Side-chain changes in a minibinder against a DUF2380 domain-containing protein

Target, a DUF2380 domain-containing protein from Pseudomonadota: MGRNRKALLAALALLTAAVMGSPGSAAGAALRVAVADFDYSDTSGEPRDQAAEHAARVGAFAGILRQSLAEGGYSVVPLGCPESACSVGSLGPDALVAAARKAGARFLVYGGIHKMSTLIQWGKVQAVDLERDKLVLDRSITFRGDTDEAFRRAAGFVVQELEAAVPKP

Starting binder, 66 residues: MTKREKLKKQFLKMFYFMLAEKYGPKSGMSKEELKKLAEKYYKKYGEELLKLYEKEDDYIFAFDIQ

In silico complex, binder last:
């Protein structure tokens, strides 16, 4: 009841968060967060080539995490990865952590999404405190639908989980 | 095969893949042990998942894989 769930759905209203840009500048420099690219796999067996659609959805998913965390007052830092995607699947955990430390991040968020069917997606989201070398979030999720809207809702849910697991800015 | 039976198979497969990713070969867990554990997770969560997906609800279901 006391939680403003419309703030999560209002993540679609990114324009109102832009009006609040000054709070981030006052608070956010101390809590740097890097959000990796998310891995994607498709085990559905569907014959249609959907690679471009899924790359876009997974990219948008990670983009929502970055934007929502920035709106929440965190300092979201970019990762510099040499030639491959900055994902745990592409680099492995050690190289991804090294890239996050080089970027000055205190927290690193990573994970992946898997398509089982048109209806069933599942994913894993992890967040590590790089200062303490401690995993602070390790959640498995499943969500209905292989659509832009379904991935957007899943990203909104993951933002809630991250904000609960990572210290307030 | 009914829609419900298809969903049951898919959720069992989902739990199997989640567990295989977590435990992998290094854990020493056999494929049969992973299947038994996936069935245990399905028994715990499967009816709720079936109800949510049959209603066509836009629900995110989250859990911890132990």
């Amino acid at each position: 009841m006391g939680r403003n769930r419309k703030a999560l759905l209002a993540a679609l209203a990114l324009l109102t968060a832009a009006v609040m840009g000054s709070p981030g500048s006052a608070a956010g420099a101390a809590l740097r967060v890097a959000v990796a690219d998310f891995d994607y796999s498709d085990t559905s067996g569907e014959p249609r080539d959907q690679a471009a659609e899924h790359a876009a959805r997974v990219g948008a998913f990670a983009g929502i995490l970055r934007q929502s965390l920035a709106e929440g007052g965190y300092s979201v830092v970019p990762l510099g990865c040499p030639e491959s995607a900055c994902s745990v699947g592409s680099l492995g955990p050690d190289a991804l952590v090294a890239a996050a430390r080089k970027a000055g991040a205190r927290f690193l968020v990573y994970g992946g999404i898997h398509k089982m069917s048109t209806l069933i997606q599942w994913g894993k989201v992890q967040a590590v405190d790089l200062e303490r070398d401690k995993l602070v979030l390790d959640r498995s999720i499943t969500f209905r639908g292989d659509t832009d809207e379904a991935f957007r809702r899943a990203a909104g849910f993951v933002v809630q989980e991250l904000e609960a697991a990572v210290p307030k800015p | 095969m009914t829609k419900r039976e298809k969903l049951k198979k898919q959720f069992l497969k989902m739990f199997y893949f989640m567990l295989a990713e977590k435990y992998g070969p290094k854990s020493g867990m056999s494929k049969e042990e992973l299947k038994k554990l996936a069935e245990k997770y399905y028994k715990k969560y499967g009816e709720e998942l079936l109800k949510l997906y049959e209603k066509e609800d836009d629900y995110i279901f989250a859990f911890d894989i132990q």

The binder's first helix lies against target Met116, Ser117, Ile120 and Trp122, and its second helix reaches Leu119 and Arg144. The following loop meets a target helix at Arg153 and Phe157, and a short binder strand pairs with the backbone of Ser140 and Thr142. Throughout, residues numbered above 100 are the target's and the rest are the binder's. All structures and outcomes are computed predictions, untested by experiment.

Trial 1 makes E56R/I65F. Binder Glu56 rests against target Arg144, and Ile65 grazes Ser140. The changed binder is predicted to match the starting design, which is retained. Phe65 sits more fully on Ser140, while Arg56 still touches Arg144 but brings a like charge close. The effects may be small or may cancel.

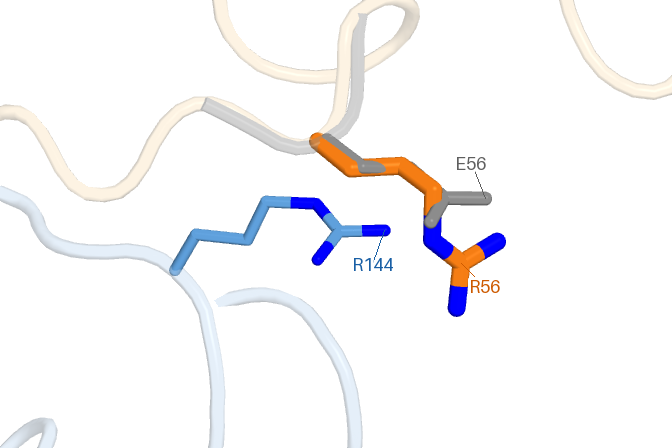
E56R beside target Arg144, with the old side chain gray, the new one orange and target residues blue. Dashes in these pictures mark polar contacts in a single prediction; some don't hold up in repeat predictions, and the text doesn't count them.

Trial 2 makes Q10E/E56N. Gln10 hydrogen-bonds to Ser117 and touches Ile120, and Glu56 lies against Arg144. With these changes the complex is expected to form more readily, and both are kept. Glu10 preserves the hydrogen bond and meets Met116 and Leu119. Asn56 largely leaves Arg144, and binder Tyr59 settles along Thr142, Phe143 and Arg144 as Tyr53 gives up some contacts. Either change could be responsible.

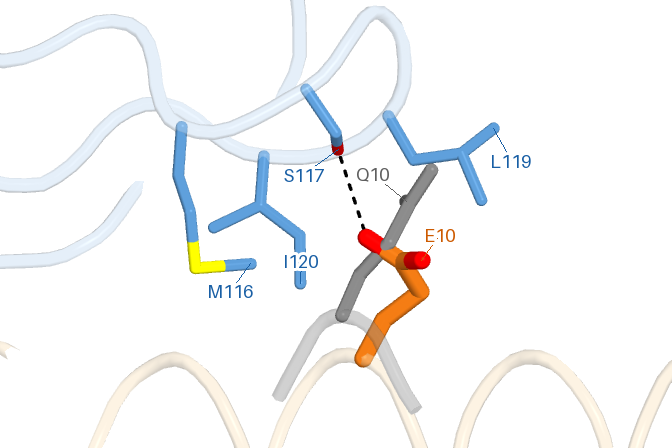
Q10E with target Met116, Ser117, Leu119 and Ile120.

Trial 3, F11M/D58L, replaces a ring that touches Ile120 and an aspartate that forms a salt bridge with Arg153. The pair is predicted to weaken binding greatly and is dropped. Met11 makes no lasting target contact, and Leu58 lies against Glu149, Ala150 and Arg153 with no charge to offer. Losing the salt bridge, the nonpolar contact or both probably explains the decline.

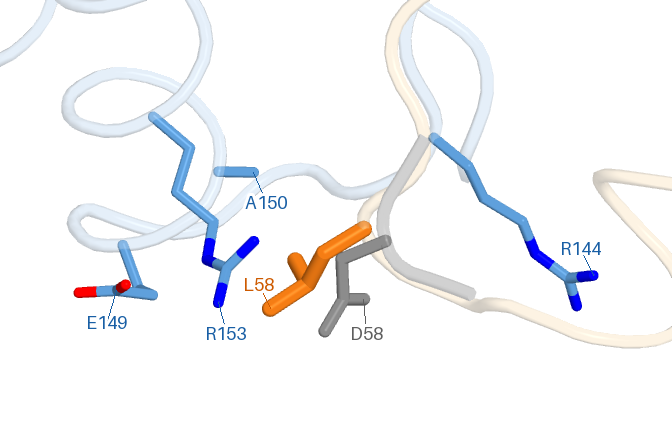
D58L with target Arg144, Glu149, Ala150 and Arg153.

Trial 4 makes F11L/A62E, where Phe11 touches Ile120 and Ala62 touches Phe157. The result is a weaker predicted binder than the best design so far, and it is set aside. Leu11 still reaches Ile120. Glu62 gains a salt bridge with Arg139 but sits against Phe157 and near Glu161, surroundings that may penalize a carboxylate. The lost ring at position 11 could also contribute.

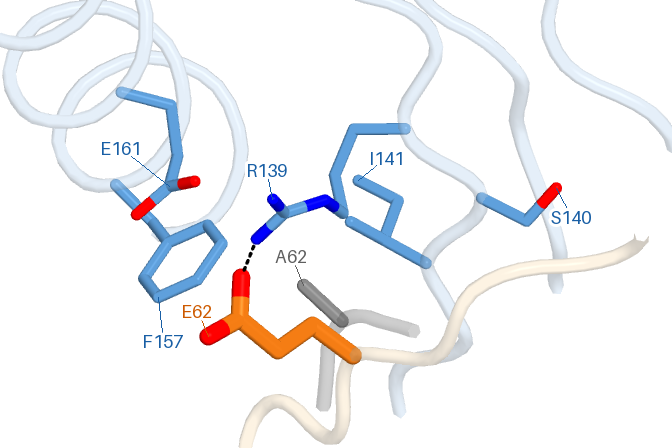
A62E with target Arg139, Ser140, Ile141, Phe157 and Glu161.

Trial 5, K3L, replaces a first-helix lysine that has no stable target contact. The modelling suggests no real difference in affinity, so Lys3 stays. Leu3 only brushes Leu119, probably burying too little surface to matter.

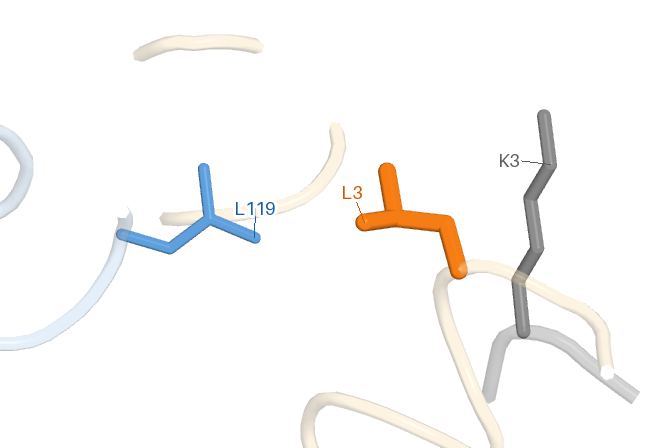
K3L with target Leu119.

Trial 6 makes F11Y/F63I. Phe11 contacts Ile120, while Phe63 both rests on Ser140 and pairs with its backbone. This binder is predicted to outbind the best design so far and replaces it. Tyr11 keeps a ring on Ile120, and Ile63 keeps only the backbone pairing. Binder Leu7 now meets Leu119 and Ile60 meets Ile141, so the gain may reflect better overall seating, though neither change can be credited alone.

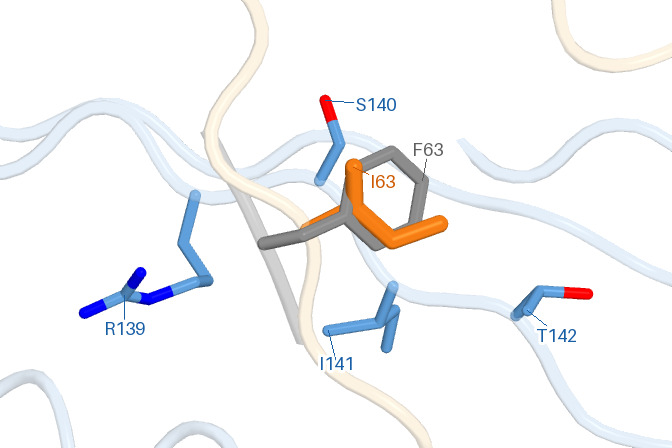
F63I with target Arg139, Ser140, Ile141 and Thr142.

Trial 7 makes Y11V/Y53A. Tyr11 touches Ile120, and Tyr53 lies against Leu119 and Arg144, hydrogen-bonding to both. The complex is expected to form less readily, and both tyrosines stay. Val11 scarcely reaches Ile120, and Ala53 retains only its backbone hydrogen bond to Arg144. The smaller side chains probably leave the nonpolar Leu119–Ile120 patch poorly covered.

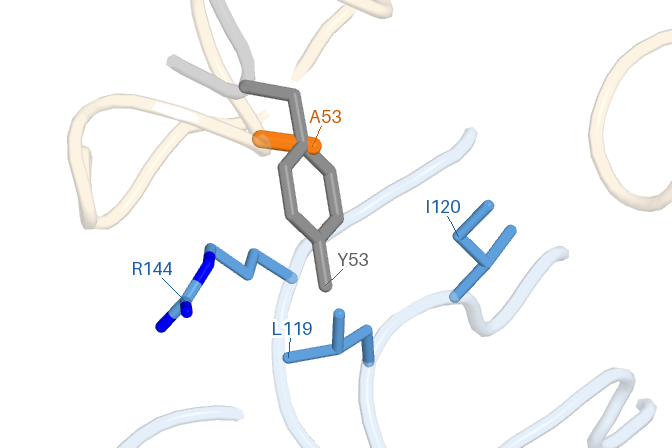
Y53A with target Leu119, Ile120 and Arg144.

Trial 8, D57P, alters a loop aspartate in marginal contact with Arg144. The change is predicted to strengthen binding and is carried forward. Pro57 rests against Arg144, although Tyr53 loses its hydrogen bond to the Leu119 backbone. Proline restricts backbone motion, so it may steady the loop as well as add contact.

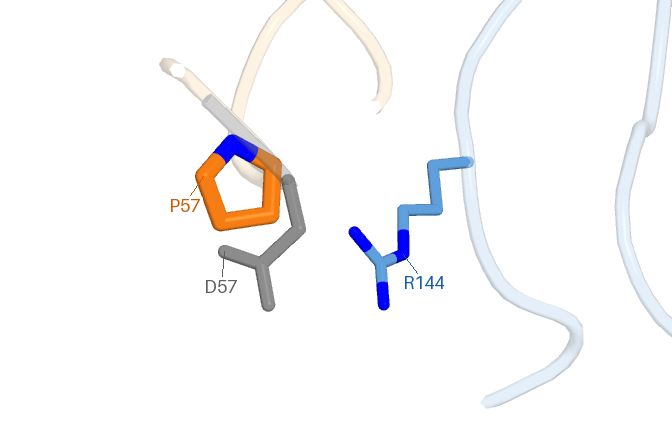
D57P with target Arg144.

Trial 9 makes Y53H/D58G. Tyr53 contacts Leu119 and Arg144, and Asp58 pairs with Arg153. This gives a far weaker predicted binder than the best design so far, and it is discarded. It cannot be placed reliably on the target, so its contacts are unknown. A smaller ring, a missing charge and a looser loop are all plausible causes.

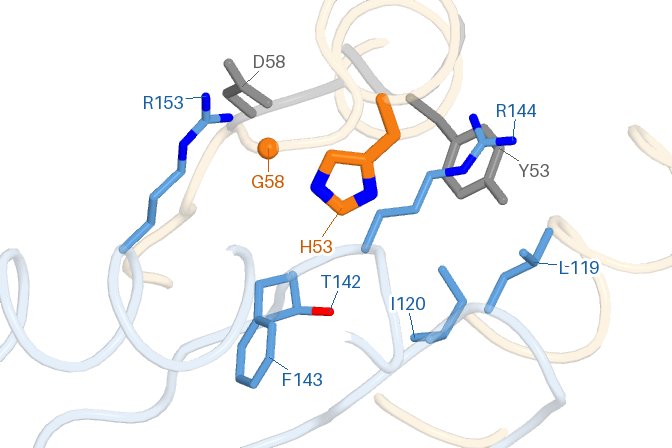
Y53H/D58G with target Leu119, Ile120, Thr142, Phe143, Arg144 and Arg153.

Trial 10 makes E10D/K22L/Y59A/I63E. Glu10 hydrogen-bonds to Ser117, Lys22 grazes Lys124 and Asp138, Tyr59 spans Thr142 to Arg144, and Ile63 pairs with Ser140. The prediction points to a large loss in affinity, and none of the changes is kept. No dependable bound arrangement emerges. Removing the Tyr59 ring or putting a charge in the pairing strand may be to blame, but the effects cannot be separated.

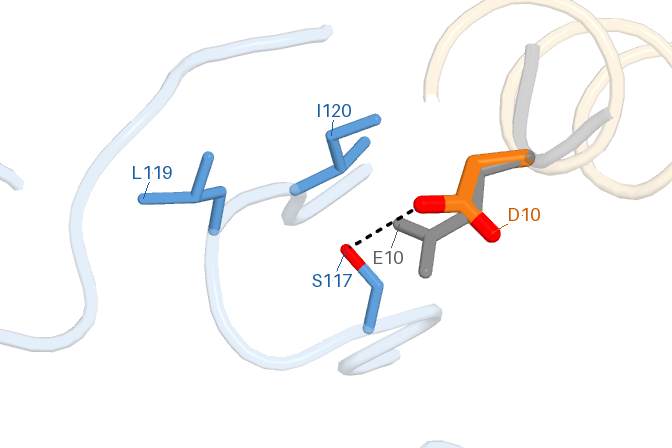
E10D with target Ser117, Leu119 and Ile120.

Trial 11 makes K6R/E10D/K13A/K22H along the first helix. Lys6 touches Leu119, Glu10 bonds to Ser117, Lys13 lies on Met116, and Lys22 skims Lys124 and Asp138. The binder is predicted to outperform the best design so far, and all four changes are kept. Arg6 adds a hydrogen bond to Thr118, and Asp10 holds the Ser117 bond while fitting against Ser117 and Ile120. Ala13 and His22 make much the same contacts as the lysines did. A closer fit around target residues 117 to 120 may explain the gain, and Asp10 now seems unlikely to have caused the previous loss by itself.

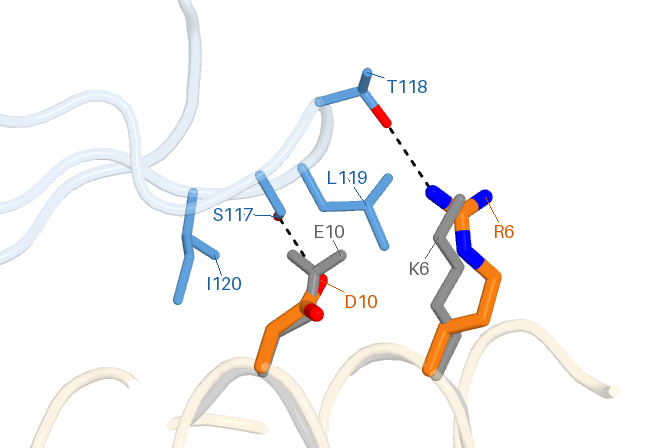
K6R/E10D with target Ser117, Thr118, Leu119 and Ile120.

Trial 12 makes D10S/I63V. Asp10 engages Ser117 and Ile120, and Ile63 pairs with Ser140. The complex is expected to form about as readily, so neither change is adopted. Ser10 still bonds to Ser117 and Val63 keeps the strand pairing, which suggests that position 10 can do its job without a negative charge.

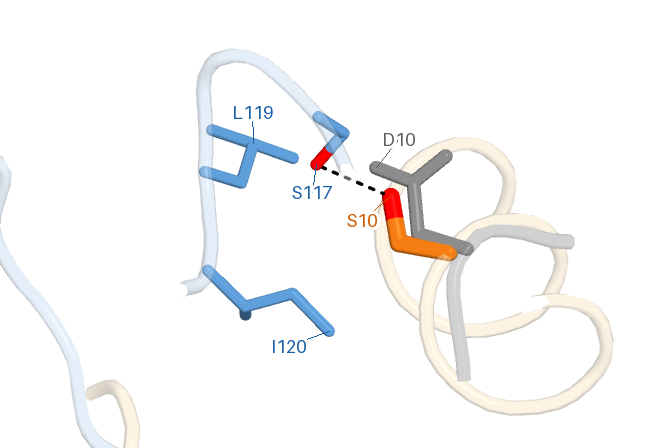
D10S with target Ser117, Leu119 and Ile120.

Trial 13, A13V, enlarges a residue resting on Met116. Binding is predicted to be essentially unchanged, and Ala13 stays. Valine touches the same methionine, and its extra bulk apparently finds nothing more to engage.

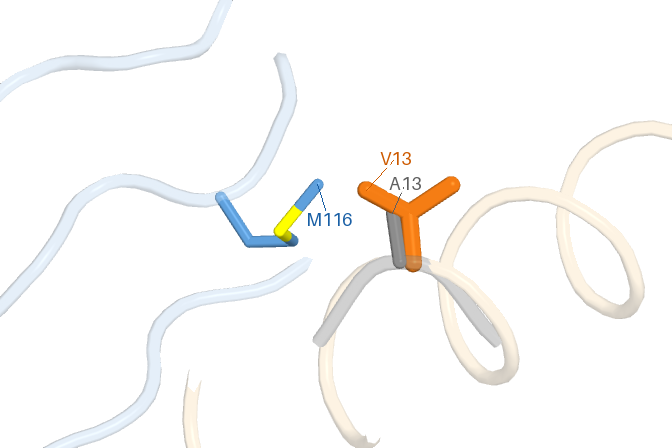
A13V with target Met116.

Trial 14 makes A13L/I60N. Ala13 touches Met116, while Ile60 nestles among Ile141, Phe143, Arg153, Ala154 and Phe157. The result is a predicted binder comparable to the best design so far, and it is not retained. Leu13 stays on Met116, but Asn60 contacts only Phe157. The contacts do not explain why so much lost packing costs so little.

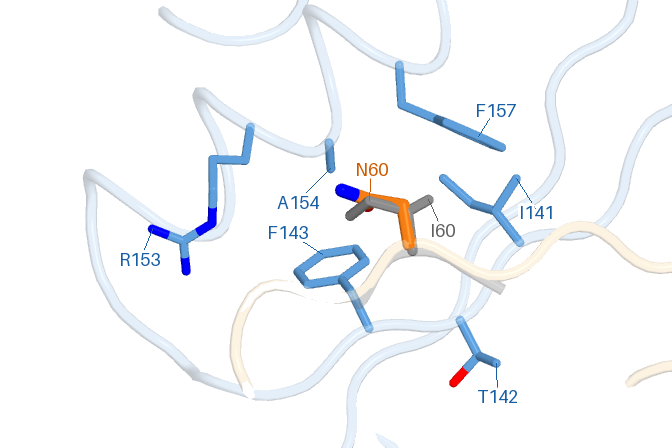
I60N with target Ile141, Thr142, Phe143, Arg153, Ala154 and Phe157.

Trial 15 makes D58G/Y59E/F61E/I63V. Asp58 forms the Arg153 salt bridge, Tyr59 covers Thr142 to Arg144, and Phe61 and Ile63 pair with Thr142 and Ser140. The modelling indicates a large loss in affinity, and the set is dropped. Strand pairing survives and Glu61 gains a salt bridge with Arg144, but Gly58 offers Arg153 only a backbone hydrogen bond and Glu59 hardly meets the target. The new charge pair probably cannot make up for the lost loop contacts.

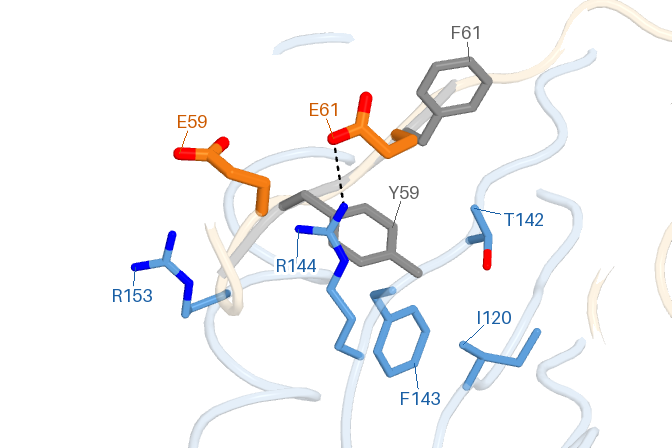
Y59E/F61E with target Ile120, Thr142, Phe143, Arg144 and Arg153.

Trial 16 makes R6F/D64E. Arg6 bonds to Thr118 and touches Leu119, and Asp64 forms a salt bridge with Arg139. The binder is predicted to match the best design so far, which stands. Phe6 lies against Ser117 and Leu119, Glu64 only skims Asp138 and Arg139, and binder His22 gains a hydrogen bond to Lys124. The new contacts may offset the lost polar ones.

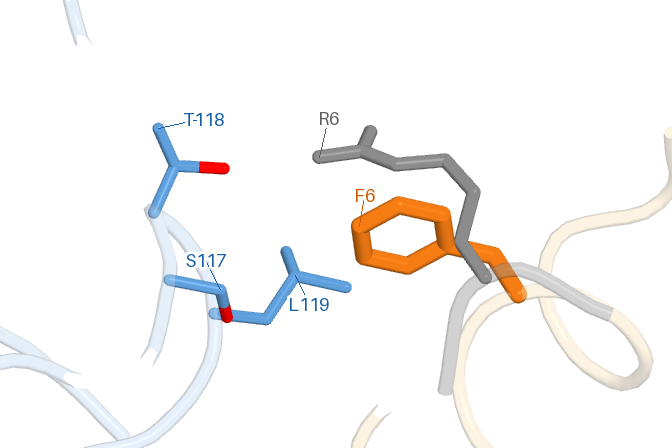
R6F with target Ser117, Thr118 and Leu119.

The best design overall comes from trial 11 and carries K6R/Q10D/F11Y/K13A/K22H/E56N/D57P/F63I. It is predicted to bind far better than the start, with a confidently modelled interface.

Final sequence: MTKRERLKKDYLAMFYFMLAEHYGPKSGMSKEELKKLAEKYYKKYGEELLKLYEKNPDYIFAIDIQ

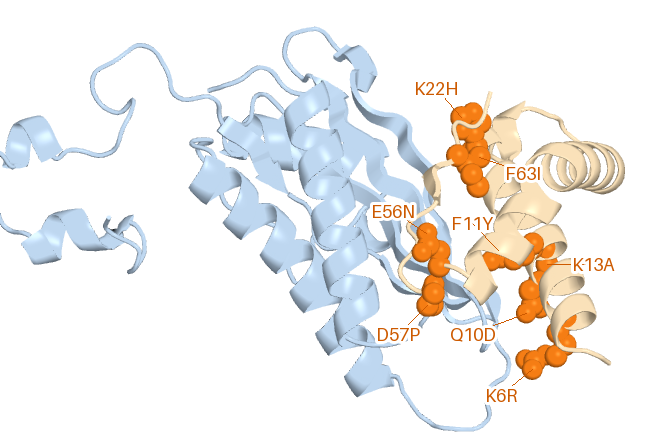
The final complex, with the target pale blue, the binder pale orange and side chains that differ from the start as orange spheres.

For this target, the predictions favor nonpolar cover over Met116, Leu119, Ile120 and Trp122. Binder Met14, Phe17 and Met18, never varied, supply much of it, together with large aromatic side chains at positions 11 and 53. Position 10 suits a hydrogen-bonding partner for Ser117. In the loop, the predictions favor proline at 57, the only gain traced to a single change, along with an acid at 58 facing Arg153 and tyrosine at 59. Positions 61 and 63 carry the backbone pairing, with isoleucine or valine suiting 63, while positions 3, 6, 13 and 60 tolerate the alternatives tried. The changes to avoid are removing Asp58, replacing the tyrosines at 11, 53 and 59 with smaller or nonaromatic residues, and placing glutamate at 61 to 63, although each of these warnings rests on changes made in combination.